Scientist: The starting design is a 65-residue minibinder against a TerB family tellurite resistance protein from Olleya.

Target: MSNSTNLQQQLYQNLGKLFYAIAMSDGVVENSEIEALKKAVHNLWNNSKDAVVMVDAFHWLNDDREYTSEQCFKSFTQFKKANQDLFSEEIKKKIKDTAIAIASSFAKTNKSELLLLAKLEIELNKD

Starting design: NSMTIEEIVERLEELYKNDEDFSAEEAKEAYELWAELYRQTGIEIFKRLAEEAYEEYIERLEAEQ

Predicted structure:
């Protein structure tokens, strides 16, 4: 088992935290947001074994509900700061596209989700 | 008038801190901030939010006459 495999798994776990933070920003995770994440995993992340880790982390957080949207977003940004070399431009683009897909899945736009999209843009441009 | 994305987000967070409906002036400012986010990022959702804020601004102006 290589250290890069462990960091890769941690990357996808932390992406699950990020996408949960976006979906949970108004206090309710809608089925449309879950489906948007699953479609993105298929279309953008190729349904890889590692990308399934992302979906599993999201579901665990949604079932557990111990952590707030703000806590999950902060946890993601701390992981990104500590592991900047994992965040290639290709990975950043996939993250942004996935976040937009989740935020766009509502019938009515949630302003909290869109503010998190703006904050994500800031975070990913810091490097 | 060349705000950074961080400055725009900080101001939007301040505008949205309350649950209350926007005044006309607040709706106009929200419109301008979302429109600028769209201009700098190209993210279409921000354009939709700017349009919604503009409609709210017009509604508030008409109610204040």
């Amino acid at each position: 088992m290589s250290n890069s495999t462990n960091l890769q798994q941690q990357l996808y776990q932390n992406l699950g935290k990020l996408f949960y933070a976006i979906a949970m920003s108004d206090g309710v995770v809608e089925n449309s947001e879950i489906e948007a994440l699953k479609k993105a995993v298929h279309n953008l992340w190729n349904n890889s074994k590692d990308a399934v880790v992302m979906v599993d982390a999201f579901h665990w957080l949604n079932d557990d509900r111990e952590y707030t949207s703000e806590q999950c977003f902060k946890s993601f940004t701390q992981f990104k700061k500590a592991n900047q070399d994992l965040f290639s431009e290709e990975i950043k683009k996939k993250i942004k596209d996935t976040a937009i897909a989740i935020a766009s899945s509502f019938a009515k736009t949630n302003k909290s989700e869109l503010l998190l999209l703006a904050k994500l843009e800031i975070e990913l441009n810091k490097d | 008038n060349s705000m950074t994305i961080e400055e725009i987000v900080e101001r939007l967070e301040e505008l949205y801190k309350n649950d209350e409906d926007f005044s006309a002036e607040e709706a106009k400012e929200a419109y301008e901030l979302w429109a600028e986010l769209y201009r700098q990022t190209g993210i279409e959702i921000f354009k939709r939010l700017a349009e919604e804020a503009y409609e709210e601004y017009i509604e508030r102006l008409e109610a204040e006459q």

How does it sit?

Colleague: All structures and binding effects here are computed, not measured. The binder's first helix sets I5, E6 and V9 against target I122, L12 against target L115, and Y16 against target K111. Binder V9 and E13 meet target K119, the latter through a salt bridge. On the second helix, W34 rests against target L115, and I43 in the following loop reaches target I100. The third helix's I45, F46 and L49 gather around target L114 and nearby residues.

Scientist: Take binder mutations Y16F and E52Q. Y16 lies against target K111, and third-helix E52 grazes target T109. Which binds more tightly, this design or the start?

Colleague: Neither; they are predicted to be equivalent. F16 meets target K111 and L115, while Q52 makes no lasting contact. The tyrosine hydroxyl seems dispensable. The start remains the working design.

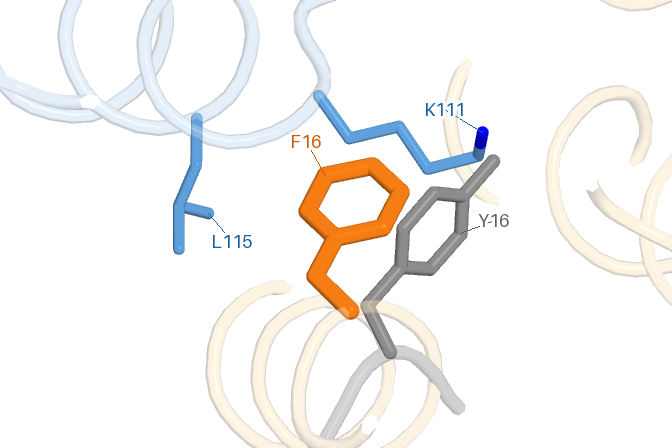
Binder Y16F beside target K111 and L115, with the old side chain gray, the new one orange and target residues blue. Throughout, dashed lines are the polar contacts of just the one model drawn; the description keeps to bonds found in a majority of the models.

Scientist: Next are L37M and R48L. Second-helix L37 brushes target A118, and third-helix R48 has no regular partner. I need something at least as good as the working design. Does this qualify?

Colleague: Yes, it is predicted to match it, though ties aren't carried forward. Neither new side chain settles against the target, so probably little changes there.

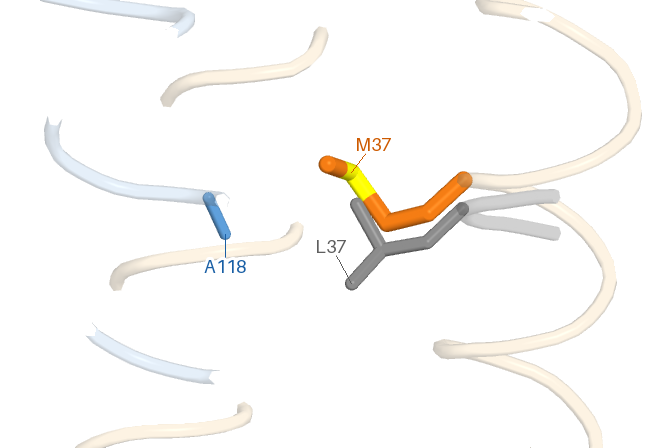
Binder L37M near target A118.

Scientist: Would V9I with K28F compromise the hold? V9 contacts target K119 and I122, while second-helix K28 is off the interface.

Colleague: Unlikely; the modelled hold stays about the same. I9 keeps both partners and F28 finds none, so the added hydrophobic bulk apparently buys nothing.

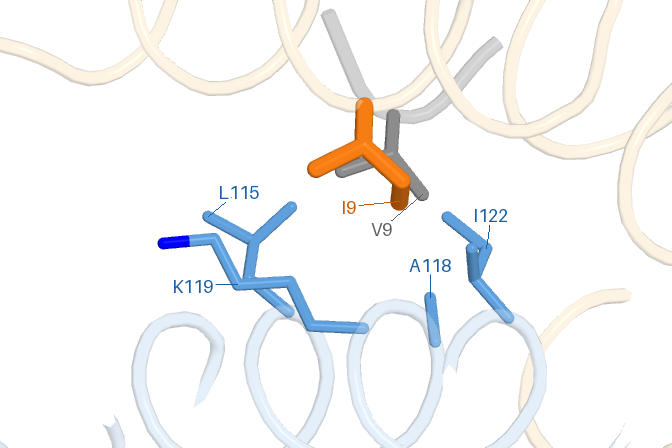
Binder V9I among target L115, A118, K119 and I122.

Scientist: I43 leans on target I100, and R48 is unengaged. What do you predict for I43Y with R48Y?

Colleague: Probably no change in engagement. Y43 meets target E121 and N125 instead, and Y48 stays free. Binder F22 picks up target K111 as binder W34 loses target L115, so gains may offset losses.

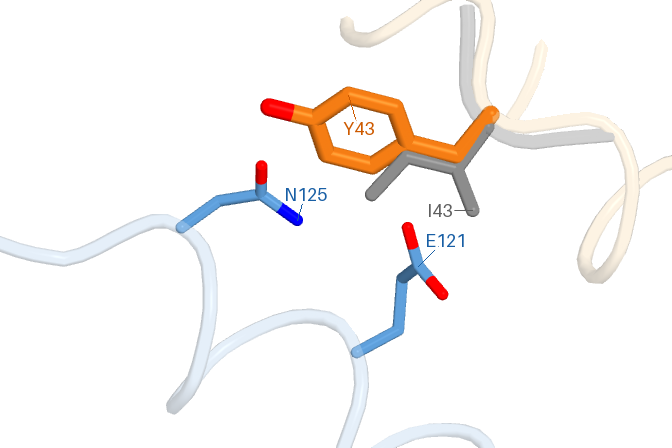
Binder I43Y with target E121 and N125, the old binder overlaid on the new pose.

Scientist: At those same positions, one on target I100 and one free, would binding suffer with I43L and R48K?

Colleague: No, it is expected to hold steady. L43 only skims target I100 and K48 has no partner, suggesting that close packing there isn't essential.

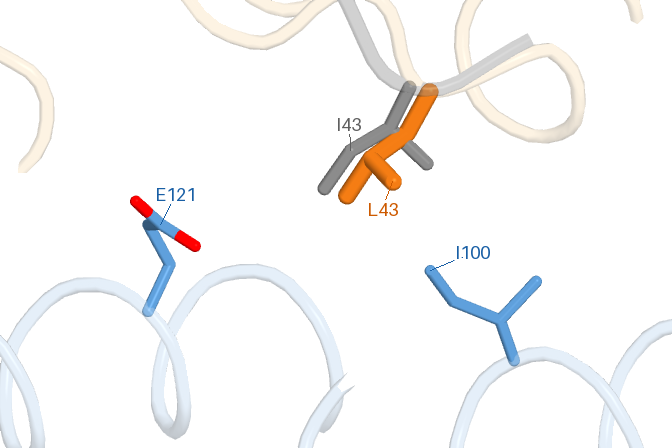
Binder I43L near target I100 and E121.

Scientist: L12 sits against target L115, and I43 against target I100. With only L12S and I43K changed, would binding remain the same?

Colleague: Yes, about the same in the predictions. S12 and K43 make glancing contact with target L115 and K96, respectively. Again binder F22 gains target K111 and binder W34 loses target L115. The contacts don't clearly explain why shedding two hydrophobic side chains costs so little.

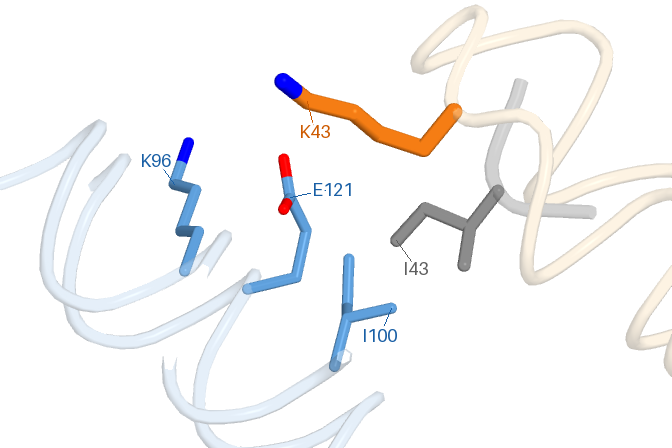
Binder I43K with target K96, I100 and E121.

Scientist: Now E6A and L37I. E6 lies against target I122, and L37 brushes target A118. Which binds more tightly, this or the start?

Colleague: This one, by a large predicted margin, and it becomes the working design. A6 only grazes target I122, as I37 does target A118, so added contacts aren't the explanation. Alanine favors helices and removes a charge beside a hydrophobic residue, while isoleucine might adjust the binder's packing. Neither can be credited alone.

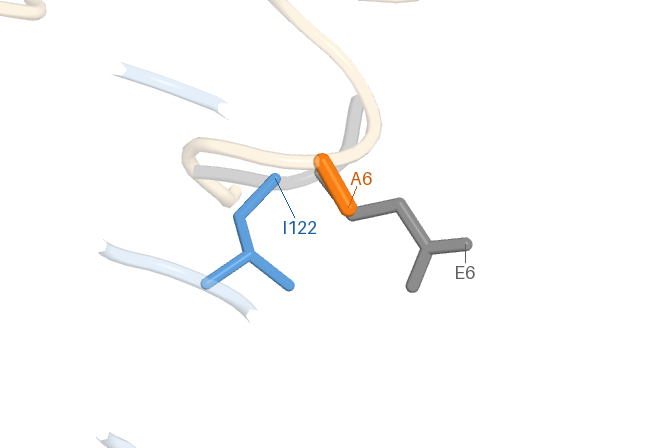
Binder E6A beside target I122.

Scientist: Consider E13A with E52D. E13 pairs with target K119, and E52 now rests against target T109 and hydrogen-bonds to it. Is this at least as good as the working design?

Colleague: No, it is predicted to fall far short. No reliable placement emerges, so the new contacts are unknown. Alanine cannot form the salt bridge, and aspartate may be too short for the hydrogen bond; either could contribute.

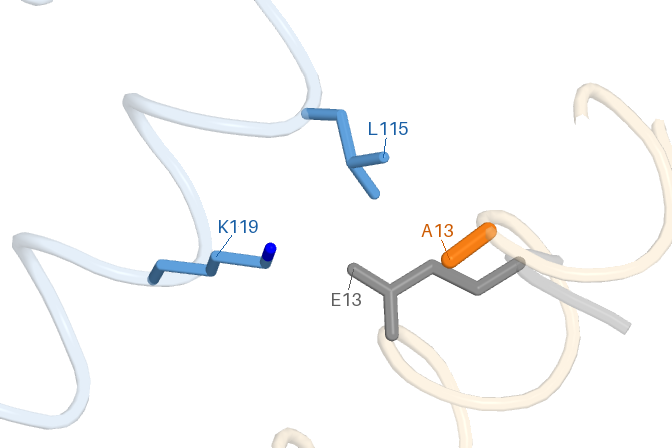
Binder E13A near target L115 and K119.

Scientist: Would N1Q with I37L compromise the hold? Terminal N1 is unengaged, and I37 lightly touches target A118.

Colleague: Yes, the computed hold is much weaker. Q1 stays free, and L37 actually makes fuller contact with target A118, so the contacts don't explain it. Isoleucine's shape may suit this binder position better, though the terminal mutation prevents a clean comparison.

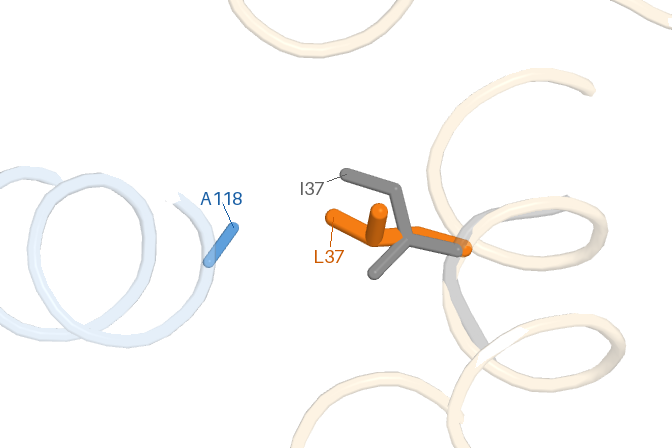
Binder I37L beside target A118.

Scientist: Predict the consequence of I45V alone. I45 nestles against target A103, S104 and L114.

Colleague: Stronger engagement is predicted, and V45 joins A6 and I37 in the working design. It keeps target S104 and L114 but gives up A103. Valine is branched like isoleucine but one carbon smaller, so it may fit more comfortably between those target helices.

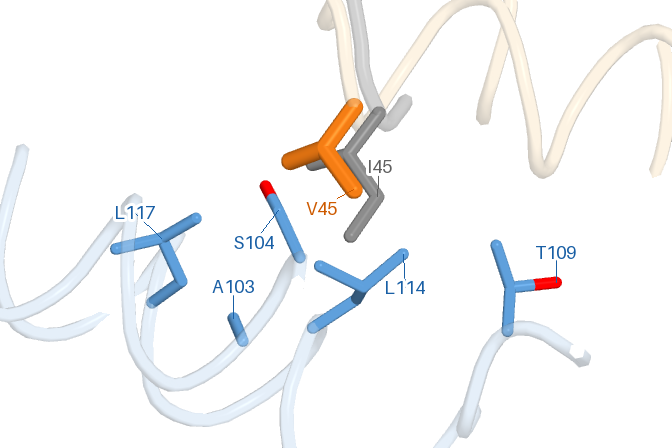
Binder I45V among target A103, S104, T109, L114 and L117.

Scientist: Second-helix E25 has no consistent target partner. Would binding suffer with E25A?

Colleague: No, predicted binding holds steady, and the working design stands. A25 is also off the interface, which probably explains it. Binder E52 gains a hydrogen bond to target T109's backbone, without evident benefit.

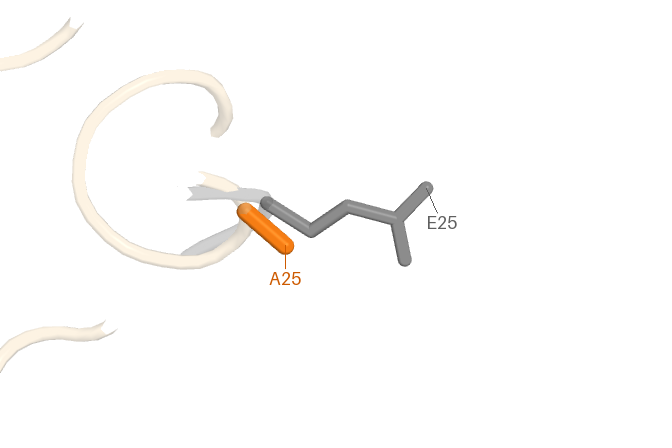
Binder E25A, with no target residue close enough to draw.

Scientist: Take W34M with R48Q. W34 now covers target L114 and L115, while R48 lies along target T109 and hydrogen-bonds to target F106's backbone. Would binding remain the same?

Colleague: No, it is predicted to drop sharply, with no trustworthy pose to read contacts from. Methionine lacks tryptophan's broad ring, and glutamine lacks arginine's reach and charge. Either loss might matter; the earlier, tolerated replacements of R48 came when it had no partner.

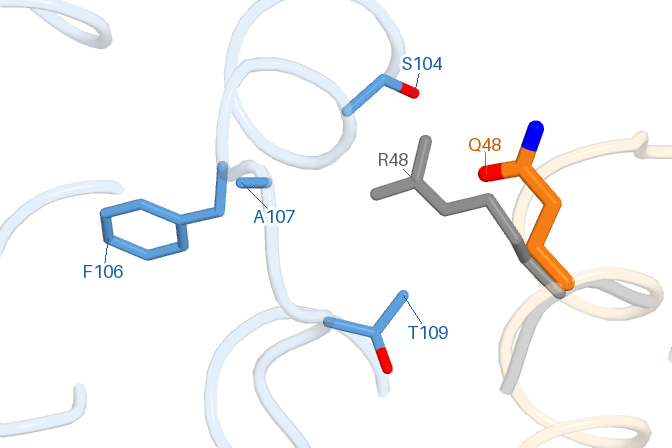
Binder R48Q, overlaid on the earlier design's pose, with target S104, F106, A107 and T109.

Scientist: Now A6E and V9I. A6 grazes target I122, and V9 contacts target K119. Does this or the working design bind more tightly?

Colleague: The working design, by a wide computed margin. E6 forms a salt bridge with target K126 and I9 reaches target K119 and I122, but the binder shifts. Its W34 trades target L114 for A118, its L12 leaves target L115, and its I43 and F46 replace its T41 against target E121. The larger side chains may force a poorer seating. V9I was tolerated earlier, which casts suspicion on E6 without isolating it.

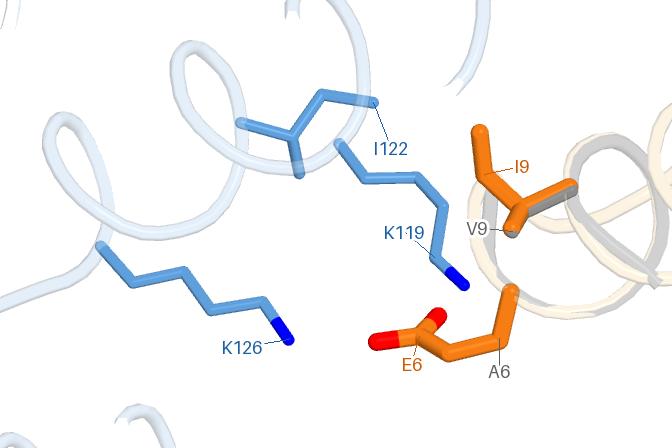
Binder V9I and A6E with target K119, I122 and K126, the old binder overlaid on the new pose.

Scientist: E52V replaces the glutamate that touches and hydrogen-bonds to target T109. Does it meet the working design's standard?

Colleague: Yes, it is predicted to match it, so E52 stays. V52 only brushes target T109, and binder R48 loses target F106 and T109. Those contacts appear dispensable here, which makes W34M and E13A likelier suspects in their earlier pairs.

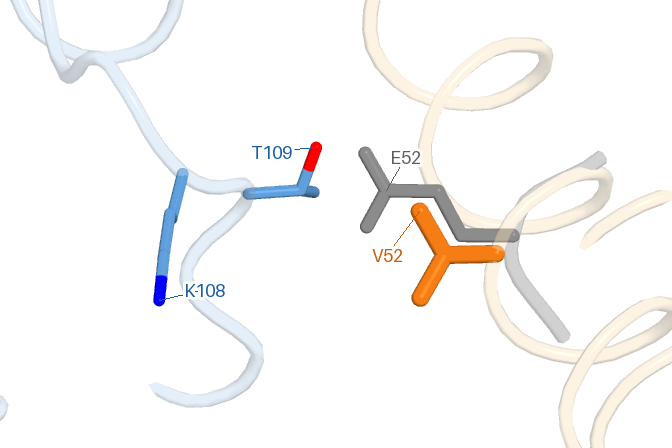
Binder E52V near target K108 and T109.

Scientist: Would I43V with E52T compromise the hold? I43 meets target I100, and E52 has that bond to target T109.

Colleague: Yes, the modelled hold weakens greatly. V43 keeps target I100, but T52 disengages. Binder R48 loses the same contacts as with E52V, and binder L49 also leaves target T109. That wider retreat from the target loop may be responsible, though either mutation could cause it.

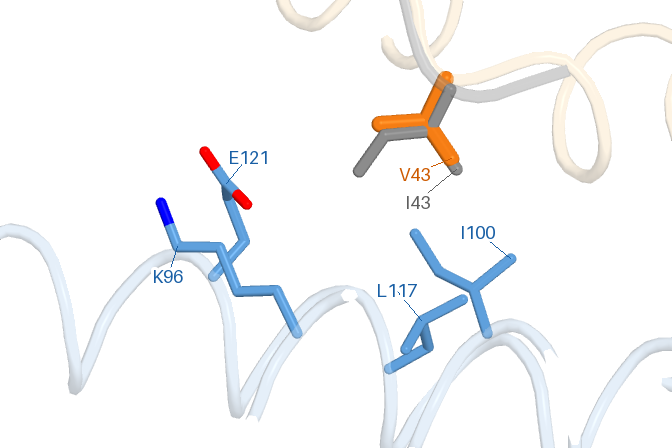
Binder I43V among target K96, I100, L117 and E121.

Scientist: What do you predict for F22L with L49T? Loop residue F22 has no stable partner, while L49 contacts target T109, K111 and L114.

Colleague: Engagement is expected to strengthen, and both mutations are kept. L22 stays free. T49 rests against target T109 and L114 and hydrogen-bonds to that threonine. Binder R48 adds a hydrogen bond to target S104's backbone, while binder E52 adds one to target T109's backbone and contacts target K108. A smaller, polar side chain may let the helix settle against the loop, though F22L could contribute.

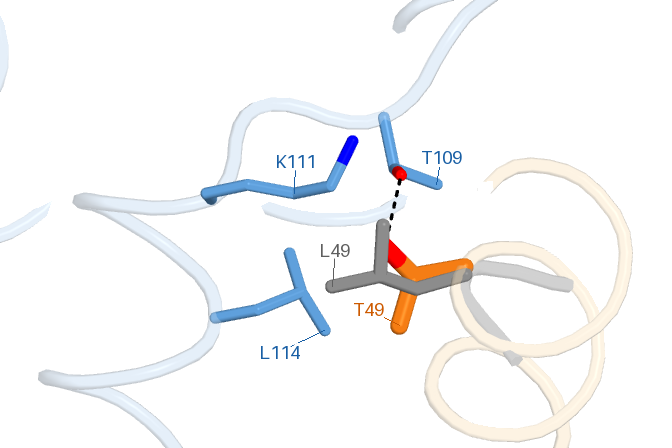
Binder L49T with target T109, K111 and L114.

Scientist: Which design is best overall?

Colleague: The one carrying E6A, F22L, L37I, I45V and L49T. It is predicted to bind far better than the start, with a confidently modelled interface.

Final design: NSMTIAEIVERLEELYKNDEDLSAEEAKEAYELWAEIYRQTGIEVFKRTAEEAYEEYIERLEAEQ

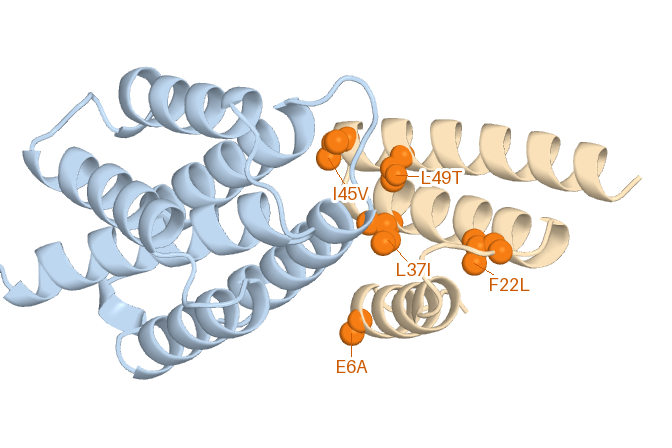
The final complex, with the target pale blue, the binder pale orange and side chains that differ from the start as orange spheres.

Scientist: So what does this target want from a binder?

Colleague: The predictions favor hydrophobic cover along one target helix: binder W34, V45 and F46 around target L114, binder L12 and W34 on target L115, and binder I5 on target I122. Acidic residues flank that patch, with binder E13 and E56 pairing with target K119 and K111, respectively. The target stretch from S104 to T109 suits hydrogen-bonding partners, supplied by binder R48, T49 and E52, although valine was tolerated at 52.

On the binder, they also favor compact side chains at 6, 45 and 49 and isoleucine at 37, with only valine at 45 shown to help on its own. Position 43 accepted varied chemistry in the starting design. The paired mutations argue against shrinking W34, removing E13's charge, restoring glutamate at 6 or leucine at 37, or drawing the third helix away from the target loop.